The target is phosphoglycerol geranylgeranyltransferase.

Target sequence: MSVLQSLKNIIESRGASYVILIDPDKNNQKSILSQVETANCSNVDAIFVGGSLMMDMNYNDRVEQIKKLSNIPVVLFPGGVNQINKYFDAVLFMSLLSGRNPHYLIGEQVISAPIIKDLKLETIPTGYILLDGGTVTSVEFMSGTRPIPMDKEDIVASHALAGQYLGMQFIYLEAGSGAEHAVTKEIIEVVDDTIDIPIIVGGGIRTPSLADLAVKAGASVIVTGTAVEKNSNCMEEFANAVHWKG

Starting minibinder sequence: SFSEEELEQMIAAAENKLAGYIEYYGLYQEKLAKAIGNGDDYTAQLLLRGAIEELERAIEYMEEVIERLKAQQ

Predicted complex (target, then binder):
Amino acid sequence: MSVLQSLKNIIESRGASYVILIDPDKNNQKSILSQVETANCSNVDAIFVGGSLMMDMNYNDRVEQIKKLSNIPVVLFPGGVNQINKYFDAVLFMSLLSGRNPHYLIGEQVISAPIIKDLKLETIPTGYILLDGGTVTSVEFMSGTRPIPMDKEDIVASHALAGQYLGMQFIYLEAGSGAEHAVTKEIIEVVDDTIDIPIIVGGGIRTPSLADLAVKAGASVIVTGTAVEKNSNCMEEFANAVHWKG
Amino acid sequence: SFSEEELEQMIAAAENKLAGYIEYYGLYQEKLAKAIGNGDDYTAQLLLRGAIEELERAIEYMEEVIERLKAQQ
Repeated sequence: MSVLQSLKNIIESRGASYVILIDPDKNNQKSILSQVETANCSNVDAIFVGGSLMMDMNYNDRVEQIKKLSNIPVVLFPGGVNQINKYFDAVLFMSLLSGRNPHYLIGEQVISAPIIKDLKLETIPTGYILLDGGTVTSVEFMSGTRPIPMDKEDIVASHALAGQYLGMQFIYLEAGSGAEHAVTKEIIEVVDDTIDIPIIVGGGIRTPSLADLAVKAGASVIVTGTAVEKNSNCMEEFANAVHWKG
Repeated sequence: SFSEEELEQMIAAAENKLAGYIEYYGLYQEKLAKAIGNGDDYTAQLLLRGAIEELERAIEYMEEVIERLKAQQ
């Protein structure tokens, strides 16, 4: 079964999927493996690996160790072509829909496609929409993309619908790593009313109550990073909030 | 505007991304040479040529990003 279908099955049976994001460059090896061990027993549905563009010589070894320890899918959240390796179960094949930079819309994808084909990795076509969560993100400065303001629901929804018609399997609404403000329920509701594909929401979801608000608004996947890095016990609370069908 | 620390992190991240493009430029050139020498499917060769051409554009773009970030220091 593909990672995409596994996540869709969980969305159907549990209401939504709960995902943690591990940045292999921010954490030492012990912290990373501790997060994976906790995820294995906390009803986490997948691990996204990525978020930072800083790499060291041990990156591939860290991904291998995550994969060996994980009992759930390990998915690349890509920041660069050199992050792709054989240890991932799938790759979020993301296009930055909210930007007008051809390198991030299709160029990165052309560059990465031959190695993905060679490694026979599953790709998950994902439309990535950057929203203004109150902080400057690496994608904003690297791509020259201004985030969409949180009160522009129509702009977000129109980009999401275009993404669906282009064949995206997910729309990823991104408030930014370390965002002061998560994606609003109003944006999630309008996008959910507009498209038929599942919605991923990430950035600034610091509490289980914010995760609950997002899934009640129509989010199908909740991604948390910084909050669970500090206190792994909260993974179970987030999972309970996200899995609203029990 | 960015703080000095934010600029340093952004420059380092951009330089790492550029290094990745340069690494893959070399890797794909090597794979293409092997594919030609082995008489591999011309479709496989065309995919590598397309990715190499896109890497040339990506390298130029990222060099421009780095230059702009360094100018803000």

All structures and binding outcomes described here are computational predictions, and none has been measured.

In the first round, the p.Met10Trp/p.Ala13Glu/p.Ala44Met variant is predicted to gain affinity and becomes the working design. On the binder's first helix, Met10 meets only target Phe141, whereas the broad tryptophan ring also covers Val136, Thr137 and Ser138. Glu13 keeps alanine's contact with target Leu53 and adds a hydrogen bond to Ser138. On the second helix, Met44 reaches target Pro114 and Lys117. The added packing plausibly outweighs losses elsewhere, including binder Lys17's salt bridge to target Glu108, although no single substitution can be credited.

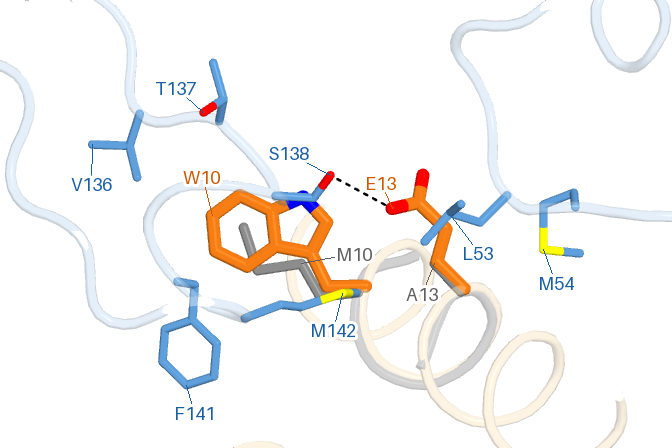
The p.Met10Trp/p.Ala13Glu substitutions beside target Leu53, Val136, Ser138 and Phe141, with old side chains gray, new ones orange and target residues blue. The close-ups each come from a single predicted structure, whose polar contacts are dashed; the text goes by what most predictions agree on, which may be fewer bonds.

The p.Tyr24Phe/p.Tyr28Val/p.Ala51Trp variant loses much of its predicted affinity and is dropped. In the working design, Tyr24 lies against target Val81 and Asn82, Tyr28 hydrogen-bonds to the target backbone at Ile111 and Ile115, and both Tyr28 and Ala51 touch target Pro114. The variant cannot be placed reliably on the target, so lost hydrogen bonds and crowding by tryptophan are only possible causes.

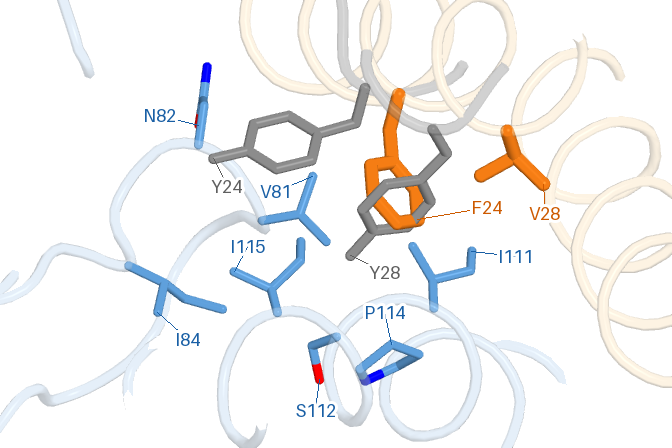
The p.Tyr24Phe/p.Tyr28Val substitutions near target Val81, Asn82, Ile111, Pro114 and Ile115.

Computed binding strength for p.Trp10Met/p.Lys17Glu/p.Met44Ala seems lower than for the working design. The two reversions surrender the packing gained at binder positions 10 and 44. Glu17 trades lysine's hydrogen bond to the backbone of target Gly79 for one to Tyr104, and brings a negative charge close to target Glu108. Both reduced packing and repulsion may contribute.

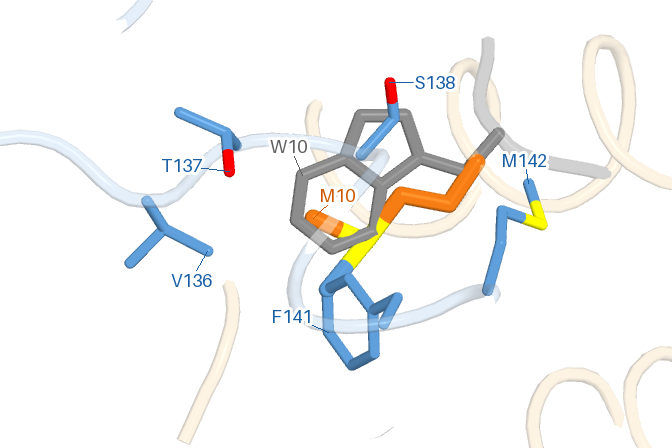
The p.Trp10Met substitution beside target Val136, Thr137, Ser138 and Phe141.

With p.Phe2Leu/p.Glu23Asp/p.Ala51Lys swapped in, the design ends up a far weaker predicted binder. Beforehand, Phe2 in the binder's terminal loop rests on target Val136 and Phe141, Glu23 grazes target Asn82, and Ala51 sits against target Pro114. No dependable model of the new complex emerges. Both larger replacements for Ala51 accompany a steep loss, which suggests limited room there, though neither is tested alone.

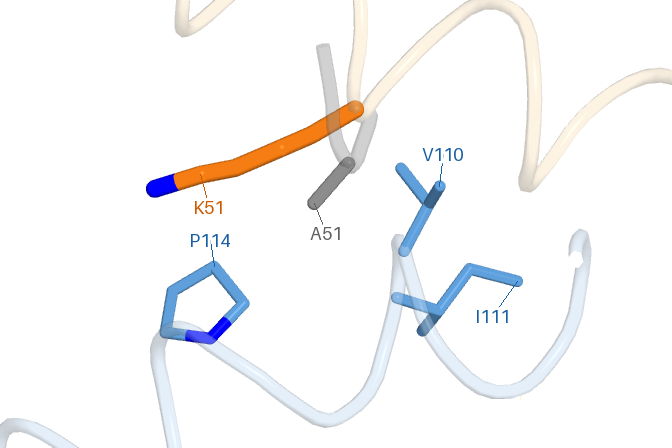
The p.Ala51Lys substitution beside target Val110, Ile111 and Pro114.

With p.Glu13Met/p.Gly37Ala/p.Gln72Met present, the binder's grip is expected to hold, and the working design is retained. Met13 touches target Ser138 but gives up glutamate's hydrogen bond to it and the contact with Leu53. Met72 settles against target Phe141, which glutamine only brushes, while position 37 stays off the interface. A small loss and a small gain may cancel.

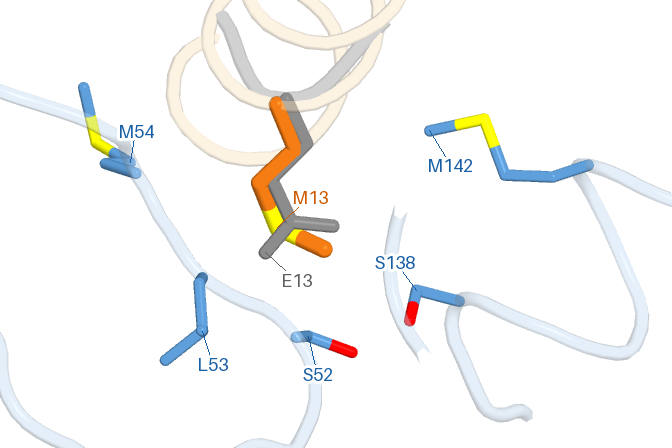
The p.Glu13Met substitution near target Leu53 and Ser138.

In modelled binding, p.Asn16Asp/p.Lys17Arg/p.Tyr24Trp makes the binder inferior to the working design. Asn16 hydrogen-bonds to the backbone of target Leu53 and lies against Met54 and Met55, whereas aspartate, which lacks the amide donor, scarcely engages this loop. Arg17 preserves the bond to target Gly79, and Trp24 adds target Ile115, but binder Tyr21 loses target Val81. The weakened loop contact is a plausible cause.

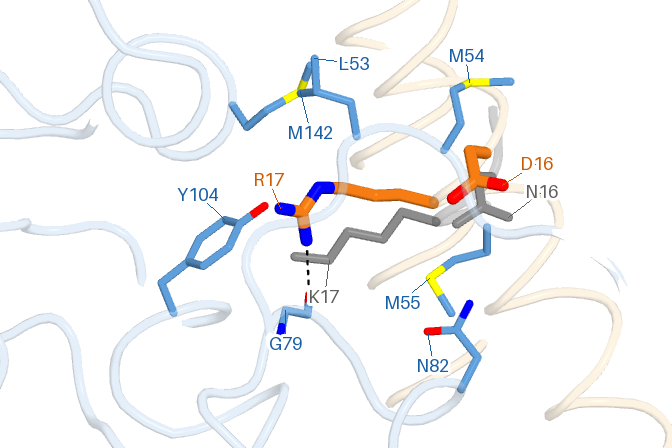
The p.Asn16Asp/p.Lys17Arg substitutions near target Leu53, Met54, Met55 and Gly79.

The p.Tyr28Val/p.Leu48Arg/p.Ala58Arg variant is predicted to lose a great deal of affinity. Val28 still touches target Ile115 but cannot supply tyrosine's hydrogen bonds to the backbone, and binder positions 28, 44 and 48 all part from target Pro114. New hydrogen bonds, including those from Arg58 to target His103 and Tyr104, do not compensate. Both rounds containing Val28 fare badly, suggesting that Tyr28 is an anchor.

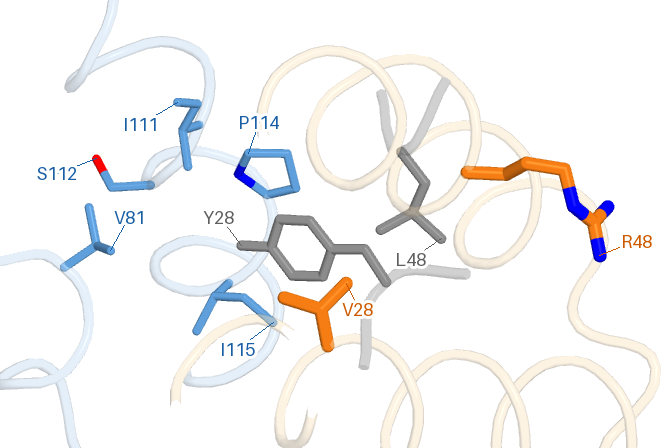
The p.Tyr28Val/p.Leu48Arg substitutions beside target Ile111, Pro114 and Ile115.

The p.Lys31Leu/p.Glu54Lys/p.Ala58Met variant loses computed affinity. Neutral Leu31 cannot maintain lysine's salt bridge to target Asp118. Lys54 retains glutamate's packing and hydrogen-bonds to target His103, while Met58 fills space beside target His103, Glu108 and Ile111. Binder Tyr21, however, loses its own bond to His103, so the new contacts may be worth less than the polar pairings forfeited.

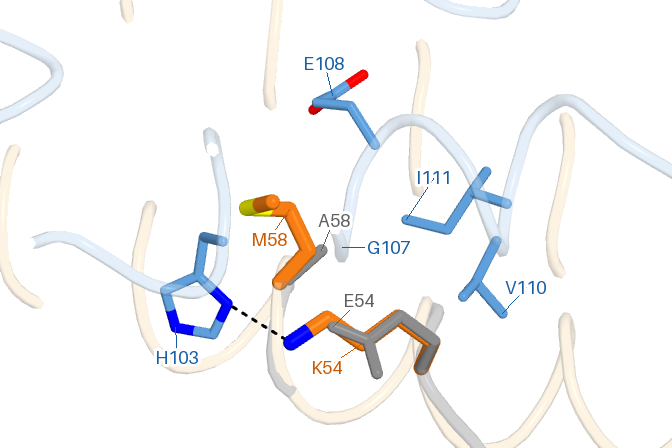
The p.Glu54Lys/p.Ala58Met substitutions near target His103, Glu108 and Ile111.

Predicted binding strength for p.Trp10Phe/p.Glu13Ala/p.Gln72Met seems level with the working design, which stays in place. Phe10 keeps target Ser138 and Phe141 but releases Val136 and Thr137, Ala13 loses the bond to target Ser138, and Met72 only skims target Phe141. Binder Lys17 regains its salt bridge to target Glu108. A smaller aromatic ring apparently suffices at position 10.

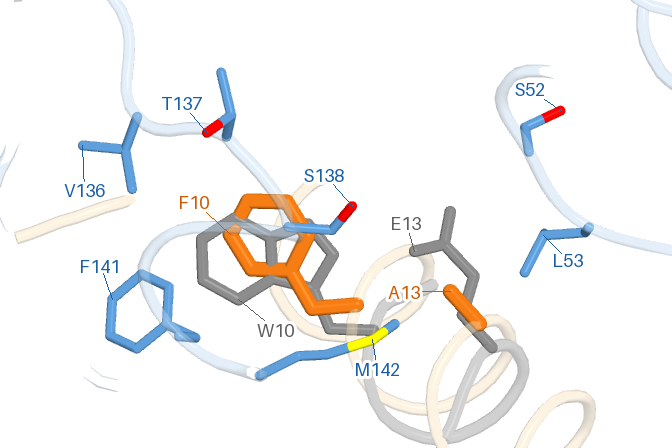
The p.Trp10Phe/p.Glu13Ala substitutions beside target Leu53, Val136, Ser138 and Phe141.

Swapping in p.Glu4Pro/p.Trp10Phe/p.Glu63Arg leaves modelled binding much like that of the working design, and the variant is not adopted. Binder positions 4 and 63 make no lasting target contact before or after. Phe10 here lies on target Val136 and Phe141, again suggesting that it can stand in for tryptophan.

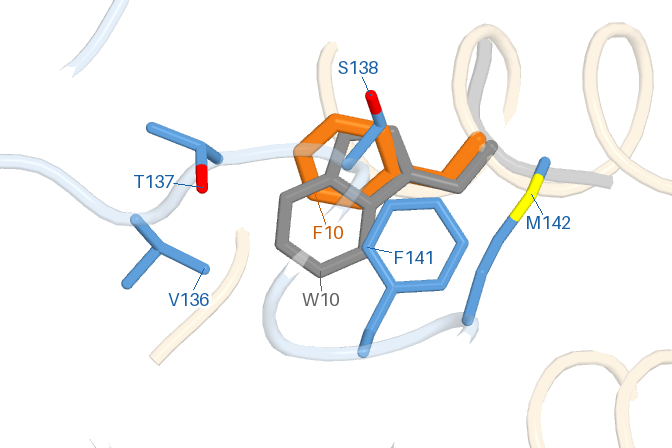
The p.Trp10Phe substitution near target Val136, Thr137, Ser138 and Phe141.

With p.Glu23Lys/p.Leu47Ala/p.Gln72Met present, the binder's hold is predicted to tighten, and this becomes the working design. Lys23 drops a marginal contact with target Asn82. Shortening Leu47 removes its packing against target Lys117, while nearby binder Met44 gains target Asp118. Met72 lays its flexible, nonpolar side chain on target Phe141. Because Met72 also appears in two neutral rounds, the gain may depend on the other substitutions or on the combination.

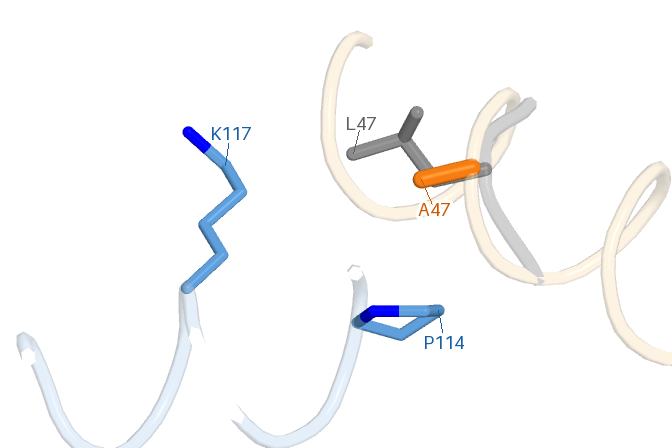
The p.Leu47Ala substitution beside target Pro114 and Lys117.

In predicted binding, p.Tyr42Pro/p.Thr43Pro/p.Leu46Ala puts the binder on par with the new working design and is not carried forward. Pro43 loses threonine's contact with target Lys117, and positions 42 and 46 remain off the interface. The prolines may be tolerated because they lie near the start of the second helix, where backbone hydrogen-bond donors are less needed.

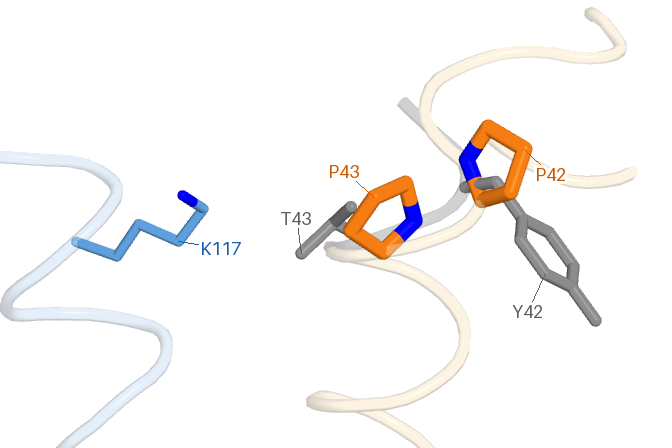
The p.Tyr42Pro/p.Thr43Pro substitutions near target Lys117.

The p.Ala14Gly/p.Lys17Leu/p.Glu63Arg variant is expected to keep the affinity of the working design, without replacing it. Leu17 retains packing against target Leu53 but forfeits hydrogen bonds to Gly79 and Tyr104 and the salt bridge to Glu108. Gly14, like alanine, grazes target Met142, and Arg63 makes no steady contact. The contacts do not explain this tolerance, although the cost of stripping water from lysine might offset its bonds.

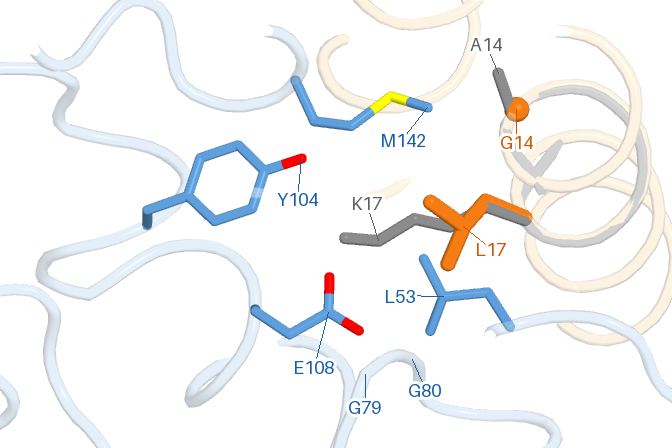
The p.Ala14Gly/p.Lys17Leu substitutions near target Leu53, Gly79, Tyr104, Glu108 and Met142.

The p.Ile11Leu/p.Ala14Gly/p.Thr43Pro variant keeps its computed affinity, and the working design stands. Binder position 11 is off the interface, position 14 remains at the edge of target Met142, and Pro43 again gives up target Lys117. That threonine contact appears dispensable.

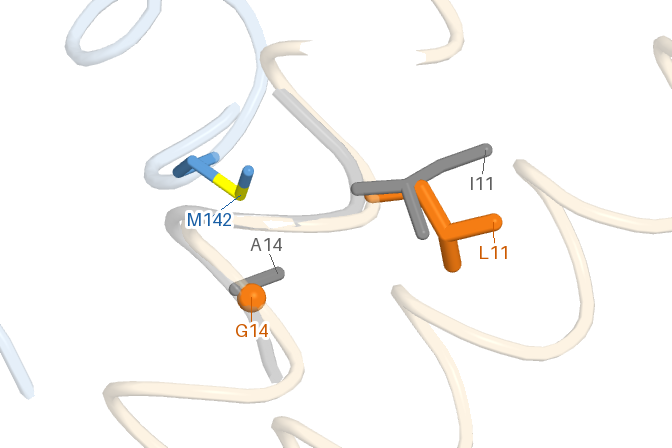
The p.Ile11Leu/p.Ala14Gly substitutions near target Met142.

Modelled binding strength for p.Trp10Lys/p.Ala14Tyr/p.Asn16Phe seems lower than for the working design. Lys10 replaces tryptophan's broad packing with a hydrogen bond to target Ser138, while binder Glu13 loses its bond to that serine. Phe16 lies against target Met54 and Met55 but cannot bond to the Leu53 backbone. Tyr14 gains packing with target Phe141 and Met142 and a bond to the latter's backbone, apparently too little to repay these losses.

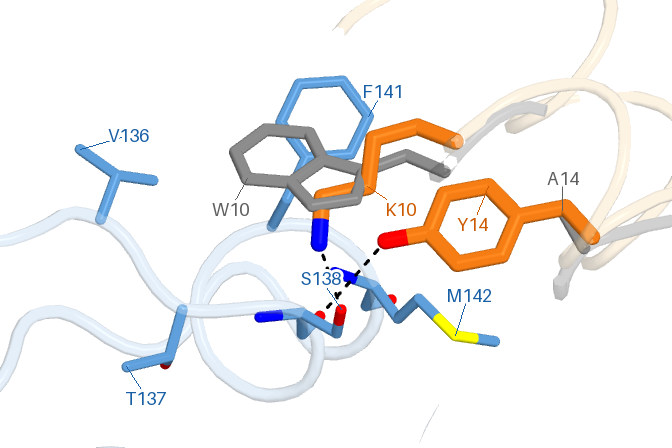
The p.Trp10Lys/p.Ala14Tyr substitutions beside target Ser138, Phe141 and Met142.

With p.Trp10Leu/p.Gly50Tyr/p.Arg68Met swapped in, the design ends up a weaker predicted binder. Leu10 touches target Ser138 and Met142 but leaves Val136, Thr137 and Phe141. Binder positions 50 and 68 still only brush target Val110 and Phe141, respectively, and Met44, Tyr61 and Val65 on the second helix each shed some packing. The result fits a preference for an aromatic ring at position 10 over hydrophobicity alone.

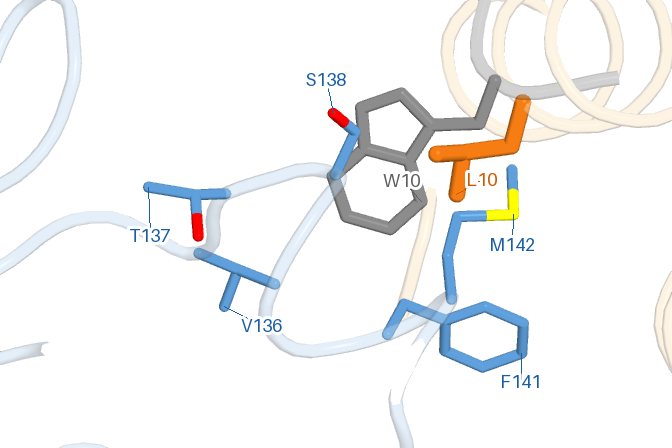
The p.Trp10Leu substitution near target Val136, Ser138, Phe141 and Met142.

The best design overall carries p.Met10Trp/p.Ala13Glu/p.Glu23Lys/p.Ala44Met/p.Leu47Ala/p.Gln72Met. It has a confidently modelled interface and is predicted to bind more strongly than the starting design.

Final sequence: SFSEEELEQWIAEAENKLAGYIKYYGLYQEKLAKAIGNGDDYTMQLALRGAIEELERAIEYMEEVIERLKAMQ

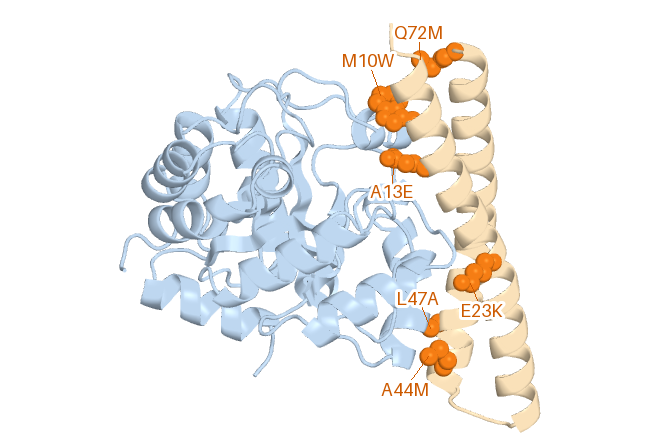
The whole final complex, with the target pale blue, the binder pale orange and side chains that differ from the start as orange spheres.

The predictions favor a binder that covers two largely nonpolar patches, although each preference is inferred from grouped substitutions. At the target patch from Val136 to Met142, they favor tryptophan or phenylalanine at binder position 10, supported by hydrophobic Phe2, Tyr61, Val65, Leu69 and Met72. Around target Ile111, Pro114 and Ile115, they favor binder Tyr28 for its hydrogen bonds to the backbone, a small Ala51, and nonpolar Met44 and Leu48. The favored designs also keep binder Asn16 at the target's Leu53 loop, binder Tyr21 and Tyr24 across the middle of the interface, and binder Lys31 opposite target Asp118.

Binder position 17 accepts lysine or leucine, and peripheral positions such as 4, 11, 42, 43, 46 and 63 tolerate the substitutions tried. The predictions disfavor variants that remove the ring at 10 or 28, enlarge 51, replace the amide at 16, neutralize 31, or place an acid at 17 beside target Glu108, even when new contacts form elsewhere.